Mutating a nanobody against a Pseudomonas crAss001_48 related protein

The target, a crAss001_48 related protein from Pseudomonas: MRSKLADAAAPHPIAGDISHYPPHQQRVLIEYVELGDKLNKLNGFLETDLFKSLSAAEQERMTVQRGAMGDYHGVLADRIAAFGGEA

The starting nanobody, numbered sequentially along the chain: QVQLVESGGGLVQAGGSLRLSCAASGIISNPATVGWYRQAPGKERELVAGIIVIVGITYYADSVKGRFTISRDNAKNTVYLQMNSLKPEDTAVYYCAAKEYRGYSLAYWGQGTQVTVSS

Here is the predicted structure of the unmutated complex.
Amino acid sequence: MRSKLADAAAPHPIAGDISHYPPHQQRVLIEYVELGDKLNKLNGFLETDLFKSLSAAEQERMTVQRGAMGDYHGVLADRIAAFGGEA
Amino acid sequence: QVQLVESGGGLVQAGGSLRLSCAASGIISNPATVGWYRQAPGKERELVAGIIVIVGITYYADSVKGRFTISRDNAKNTVYLQMNSLKPEDTAVYYCAAKEYRGYSLAYWGQGTQVTVSS
Repeated sequence: MRSKLADAAAPHPIAGDISHYPPHQQRVLIEYVELGDKLNKLNGFLETDLFKSLSAAEQERMTVQRGAMGDYHGVLADRIAAFGGEA
Repeated sequence: QVQLVESGGGLVQAGGSLRLSCAASGIISNPATVGWYRQAPGKERELVAGIIVIVGITYYADSVKGRFTISRDNAKNTVYLQMNSLKPEDTAVYYCAAKEYRGYSLAYWGQGTQVTVSS
């Protein structure tokens, strides 16, 4: 379960046709959407003047963070693509 | 190069409907998600609805669930947002976005279309 205990009563942002997937696949779908949203926000921040005013070291760390998030997001996409079964 | 162009915004009374369109002017060669965000004055841009392209699963913010429907016409490379039962709090600039599969891809963003819902 990807939601924290404090969010147990709150509806998840993914609404629609995921209830028919097994719970572990539902978790992957939810994480994929959440990570994508965080990645979009980080990408937006990296284009701001505020980001450009940070130290070079912090700019580099956040750029590396974006890369790691992007790679993970891509792996989740690969897992989602495999839900129909390759194995 | 890819440009996304939103249309269909305007002024509408509460309870009314609008249909937004988002057309791509180039080829997004491997889209992972396509969708809609909105930004009201003084607020951060927030997710409204999206499609996970690989499996065709739609998803919605809680605030619009049951009122808005996202769809995609792959042949025309166009994404739609049907907005029903509009409320004054839906007033915002609406942006479409598409994210490529793999890599660090920024979402491709449109310029936005204004939606204003009067009471």

All structures and binding effects here were computed, and none were measured.

The first mutant combined Ile52Ala and Tyr59His in the nanobody's CDR2 with Tyr101Arg in CDR3. The starting design had no reliable docking position, so the old residues had no contacts to go by. Predicted affinity decreased relative to the start. The mutant could not be placed reliably either, which left no structural explanation, and it was dropped.

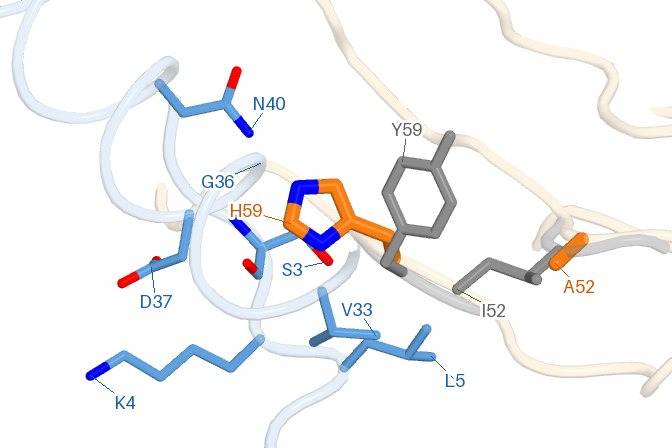
Tyr59His and Ile52Ala near target Val33, Gly36, Asp37 and Asn40, with the old binder overlaid on the new pose, old side chains gray, new ones orange and target residues blue. In every panel, a dashed line is a polar contact in that particular model; the text counts only contacts that most of the models share.

Next came Ile57Val in CDR2, again with no known contacts for the old residue. Binding was expected to increase relative to the start. A definite pose emerged, with Val57 against Ile14 and Ile18 in a target loop. Valine is isoleucine minus one carbon, so it may have fitted this hydrophobic spot with less crowding. This became the best design so far.

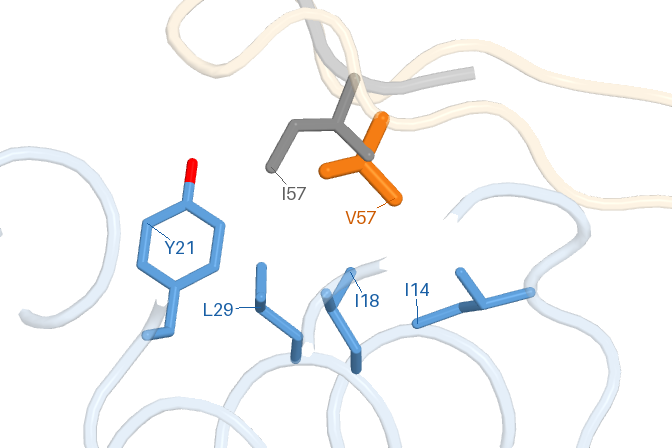
Ile57Val with target Ile14, Ile18, Tyr21 and Leu29.

Tyr104Arg changed a CDR3 residue that had no consistent contact with the target. Introduced into the best design so far, it gave a severely compromised predicted affinity. The model could no longer settle on a pose, and the contacts did not explain why.

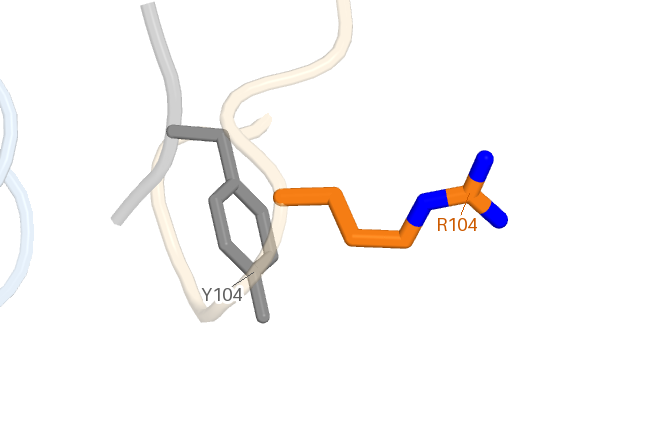
Tyr104Arg overlaid on the earlier pose, with no target residue near enough to draw.

Gly103Leu altered the neighboring CDR3 position, which also lacked a steady partner. The substitution reduced predicted affinity for the target, and the docking became uncertain. Glycine allows backbone angles that other residues resist, so the loop may have needed that freedom.

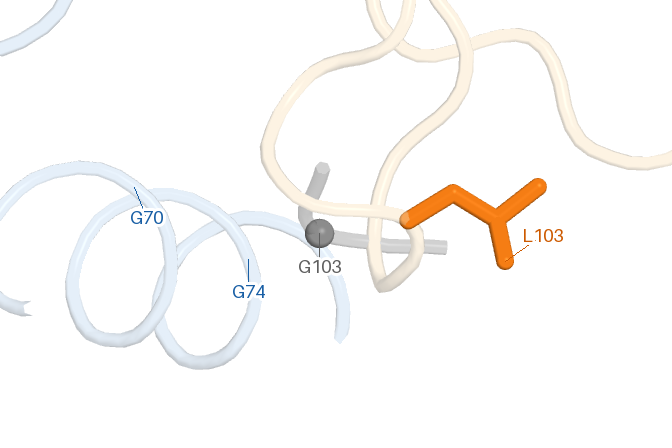
Gly103Leu overlaid on the earlier pose, near target Gly70 and Gly74.

Tyr59Phe removed the hydroxyl from a CDR2 ring that rested on the target's Pro13, Ile14 and Val33. For this mutant, binding was expected to be weaker than that of the best design so far. No dependable pose remained. The ring alone was apparently not enough, although the hydroxyl had no identified hydrogen bond to account for the difference.

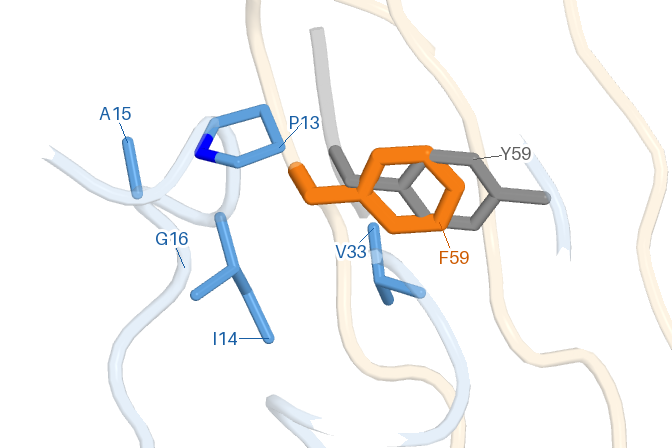
Tyr59Phe with target Pro13, Ile14, Ala15 and Val33.

Another mutant carried Thr58Ser in CDR2 with Tyr101Phe and Arg102Asn in CDR3. Thr58 had a backbone-to-backbone hydrogen bond with the target's Ala15, Tyr101 lay against target Asp78 and Ala81, and Arg102 formed a salt bridge with that same aspartate. Predicted affinity fell below that of the best design so far, and the pose was unresolved. Asparagine lacks the charge for a salt bridge, a plausible cost, but the mutations were not tested separately.

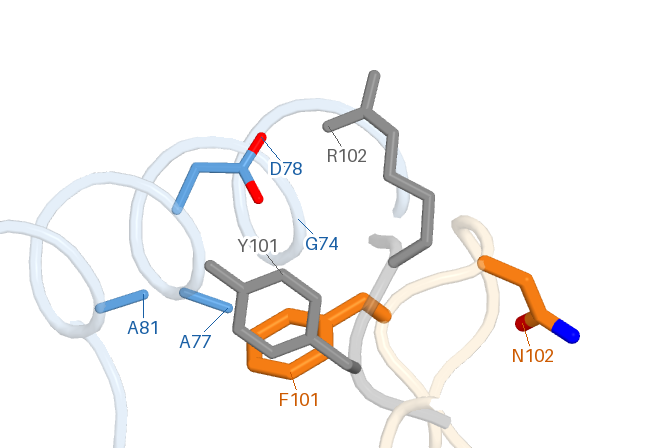
Tyr101Phe and Arg102Asn with target Gly74, Ala77, Asp78 and Ala81.

Val57Arg, Tyr59Ala and Arg102Gln were then made together. On the target, Val57 touched Ile14 and Ile18, Tyr59 covered Pro13, Ile14 and Val33, and Arg102 paired with Asp78. Binding was expected to decrease sharply, and the model found no convincing arrangement. Putting a charge among hydrophobic residues, removing a ring and neutralizing a salt bridge could each have contributed.

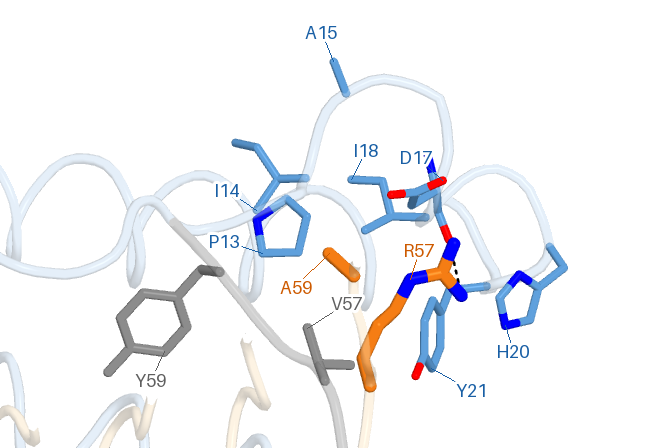
Val57Arg and Tyr59Ala with target Pro13, Ile14, Ile18 and Tyr21.

Tyr59Phe returned alongside Gly103Pro and Ser105Asn in CDR3. Of the old residues, only Tyr59 had steady contacts, with target Pro13, Ile14 and Val33. The combination gave a compromised predicted affinity and no trustworthy pose. Tyr59Phe had already been unfavorable alone, so this said little about the other mutations beyond their failure to rescue it.

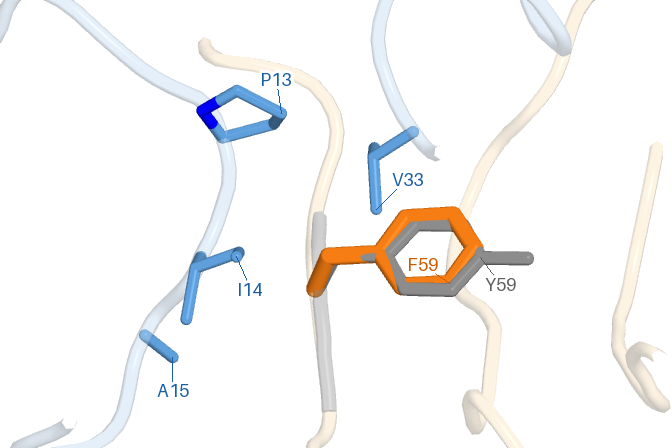
Tyr59Phe overlaid on the earlier pose, with target Pro13, Ile14, Ala15 and Val33.

The next mutant had Ile54Val and Tyr59Asp in CDR2, plus Gly103Asn. Ile54 leaned on Ala81 in a target helix, Tyr59 sat on its usual patch, and Gly103 had no regular partner. The substitutions greatly reduced predicted affinity, leaving the binding position undefined. Aspartate is costly to bury against nonpolar side chains, which made it a reasonable suspect, though its effect was not isolated.

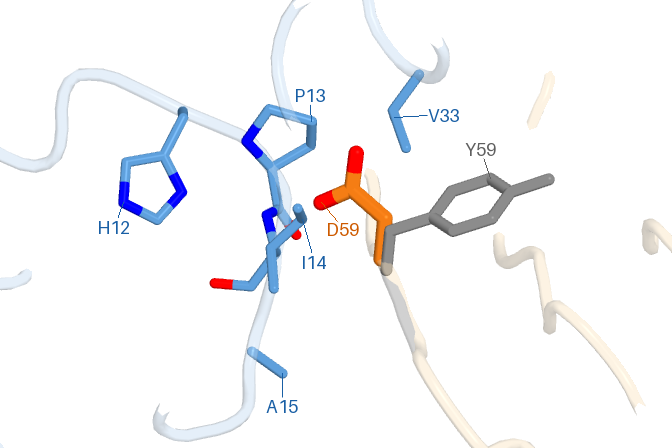
Tyr59Asp overlaid on the earlier pose, with target Pro13, Ile14 and Val33.

Val55Ser was paired with Ser105Asp. Val55, in CDR2, contacted the target's Ile80, while Ser105 made no lasting contact. Binding was expected to be much weaker than that of the best design so far, and no clear pose came out. Serine would offer Ile80 little hydrophobic surface, and a new negative charge might be unwelcome near the target's aspartates. Either could have been responsible.

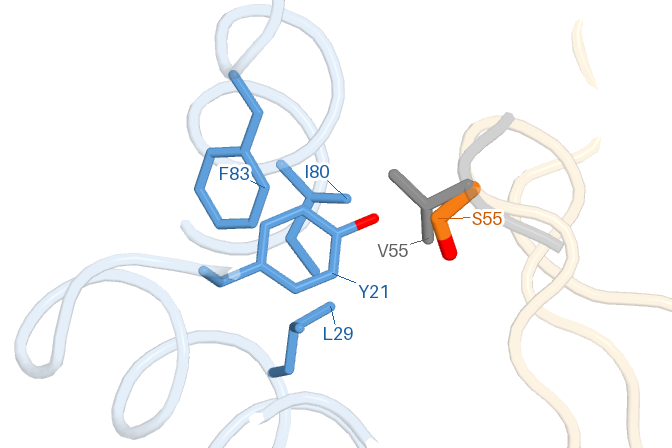
Val55Ser overlaid on the earlier pose, with target Tyr21, Leu29, Ile80 and Phe83.

Lys99Val, Glu100Ser and Tyr104Arg changed CDR3 together. Lys99 only grazed the target's Gly36 and His73, and the other two had no consistent contacts. Predicted affinity increased relative to the best design so far, and all three mutations were carried forward.

The pose shifted. Val99 settled against target His73, Ser100 still had no steady partner, and Arg104 lay along target Gly67, Gly70 and Asp71, forming a salt bridge with the aspartate. Glycines leave room on a helix face, which suits a long side chain reaching for a charge. The nanobody's framework Tyr37 gained hydrogen bonds to target Asp37 and Asn40, and its Ile54 reached target Ala77. Meanwhile, binder Val57, Thr58 and Lys65 lost their contacts with target Ile14, Ala15 and Pro13, respectively. Since Tyr104Arg alone had fared very poorly, the arginine seemed to need one or both accompanying changes, perhaps to reposition the loop.

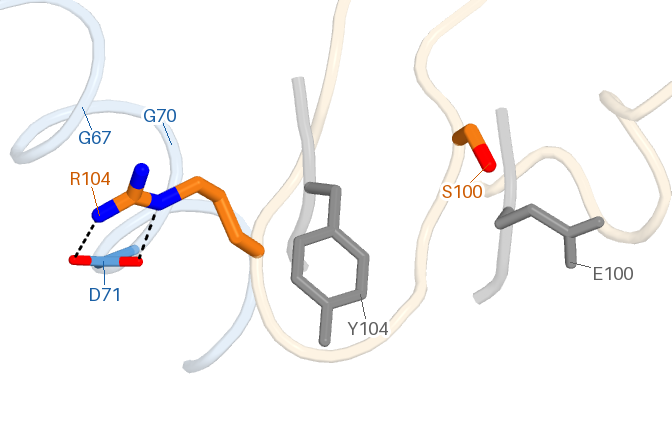
Tyr104Arg and Glu100Ser with target Gly67, Gly70 and Asp71.

On that new background, Gly103Tyr replaced a glycine that just brushed the target's Gly74. Binding was expected to decrease steeply. The tyrosine found no stable partner, binder Ile54 lost target Ile80, and binder Tyr101 came away from target Gly74 and Asp78. Binder Leu47 and Tyr60 did gain contacts with target Pro13, as did Val57 with target Tyr21, but evidently these did not compensate. Every mutant replacing Gly103 had ranked lower, consistent with a need for a small, flexible residue there.

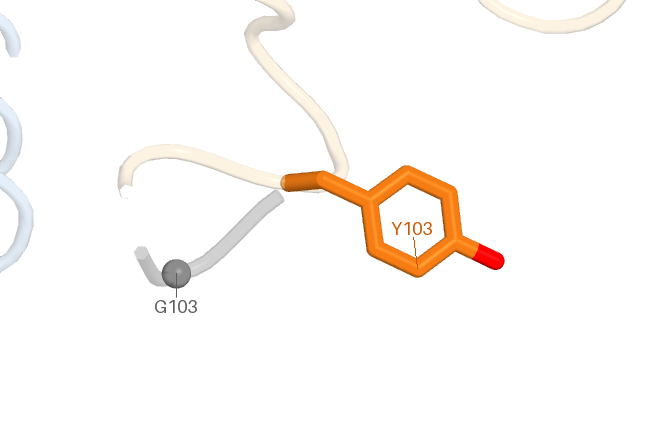
Gly103Tyr with the old binder overlaid on the new pose and no target residue near enough to draw.

Val57Gly removed the side chain that now rested on the target's Ile18. It gave a badly compromised predicted affinity, and the model lost its hold on the pose. With valine also preferred over isoleucine, this position seemed to need a hydrophobic side chain of quite a specific size.

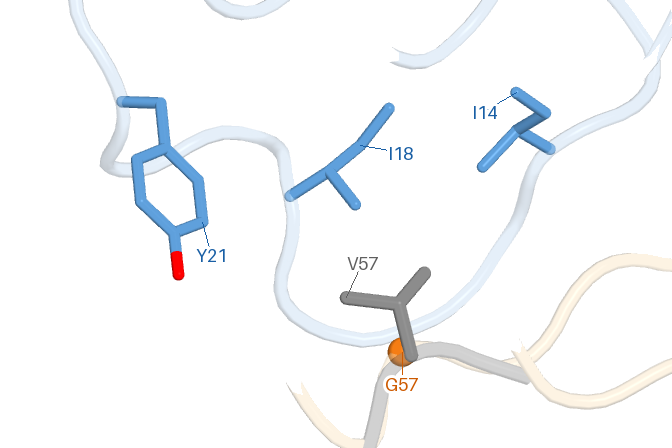
Val57Gly with target Ile14, Ile18 and Tyr21.

Tyr59Val swapped out the ring lying on the target's Ile14 and Val33. The substitution strongly reduced predicted affinity, with no reliable docking left. Valine is hydrophobic but probably too short to span that patch. Together with the phenylalanine result, this suggested that both the ring and its hydroxyl mattered.

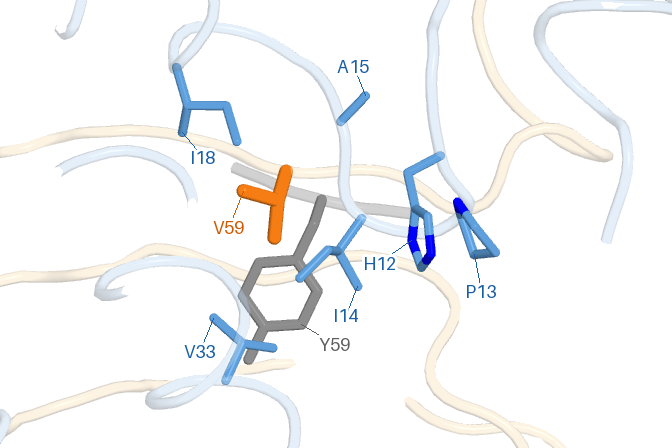
Tyr59Val with target Pro13, Ile14, Ile18 and Val33.

Thr33Ser trimmed a methyl group from a CDR1 residue that sat against the target's Tyr32. Binding was expected to be stronger than that of the best design so far, and the mutation was kept. Ser33 retained the contact and added a hydrogen bond to Tyr32, possibly because its hydroxyl could turn more freely. Elsewhere, binder Val57 traded target Ile18 for Tyr21, and binder Tyr101 left target Gly74.

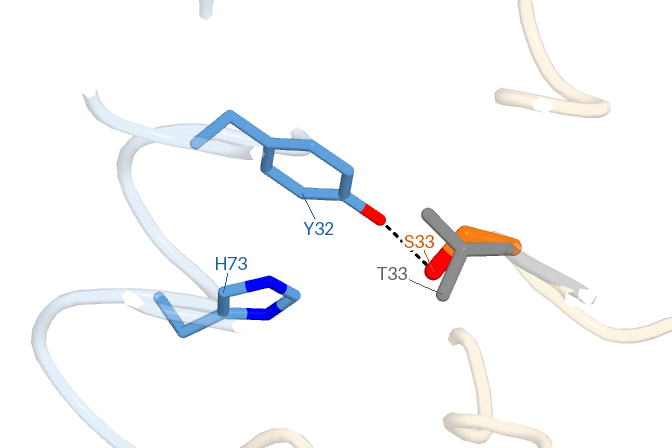
Thr33Ser with target Tyr32 and His73.

Ile54Ala was then combined with Tyr101Arg. Ile54 touched the target's Ala77, Ile80 and Ala81, while Tyr101 touched target Ala77 and hydrogen-bonded to target Asp78. Predicted affinity increased, and both mutations were kept. Ala54 contacted only Ala81, and Arg101 merely skimmed that residue, with no salt bridge to Asp78. However, binder Ile52 now reached target Ile80 and Val57 met target Ile18 and Leu29, while binder Tyr37 lost its contact with target Asp37 and its hydrogen bond to Asn40. Less bulk at position 54 may have let CDR2 seat better, but neither mutation could be credited alone.

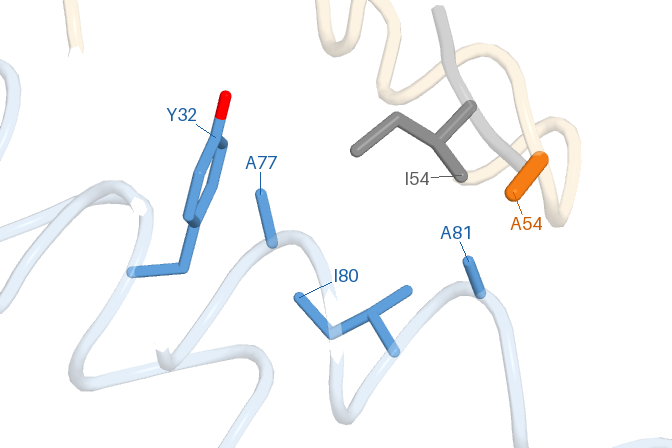
Ile54Ala with target Tyr32, Ala77, Ile80 and Ala81.

That mutant was the best overall, with a confidently modelled interface and far better predicted binding than the start. It carried Thr33Ser, Ile54Ala, Ile57Val, Lys99Val, Glu100Ser, Tyr101Arg and Tyr104Arg.

Its sequence: QVQLVESGGGLVQAGGSLRLSCAASGIISNPASVGWYRQAPGKERELVAGIIVAVGVTYYADSVKGRFTISRDNAKNTVYLQMNSLKPEDTAVYYCAAVSRRGRSLAYWGQGTQVTVSS

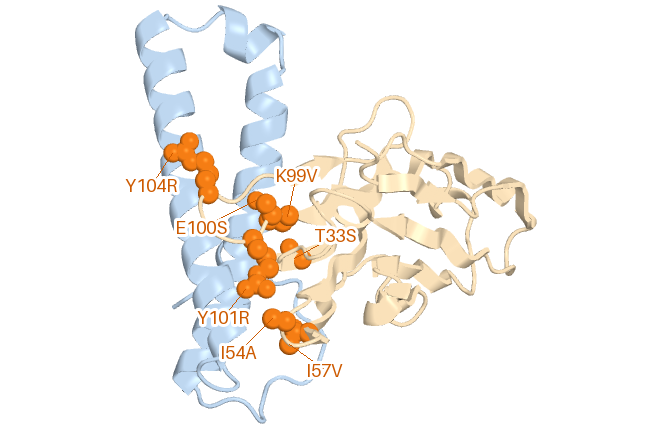
The final complex, with the target pale blue, the binder pale orange and side chains that differ from the start as orange spheres.

For this target, the predictions favored a closely fitted, mostly hydrophobic CDR2. That meant valine at 57 against target Ile18 and Leu29, tyrosine at 59 over target Ile14 and Val33, Ile52 and Val55 against target Ile80, and alanine at 54 beside target Ala81. Polar contacts completed the interface. Binder Ser33 hydrogen-bonded to target Tyr32, and the backbone of framework Tyr60 bonded to that of target Pro13. In CDR3, Ser105 hydrogen-bonded to target His73 and the Gly70 backbone, while Arg104 bonded to the target's Gly67 backbone and paired with Asp71, an arrangement seen only after Val99 and Ser100 came in with it.

The predictions argued against replacing the binder's Tyr59, even with phenylalanine, stripping the side chain from position 57, or adding bulk at Gly103. Charged or small polar residues at 55, 57 and 59 also looked unfavorable, though that evidence came only from combined mutations.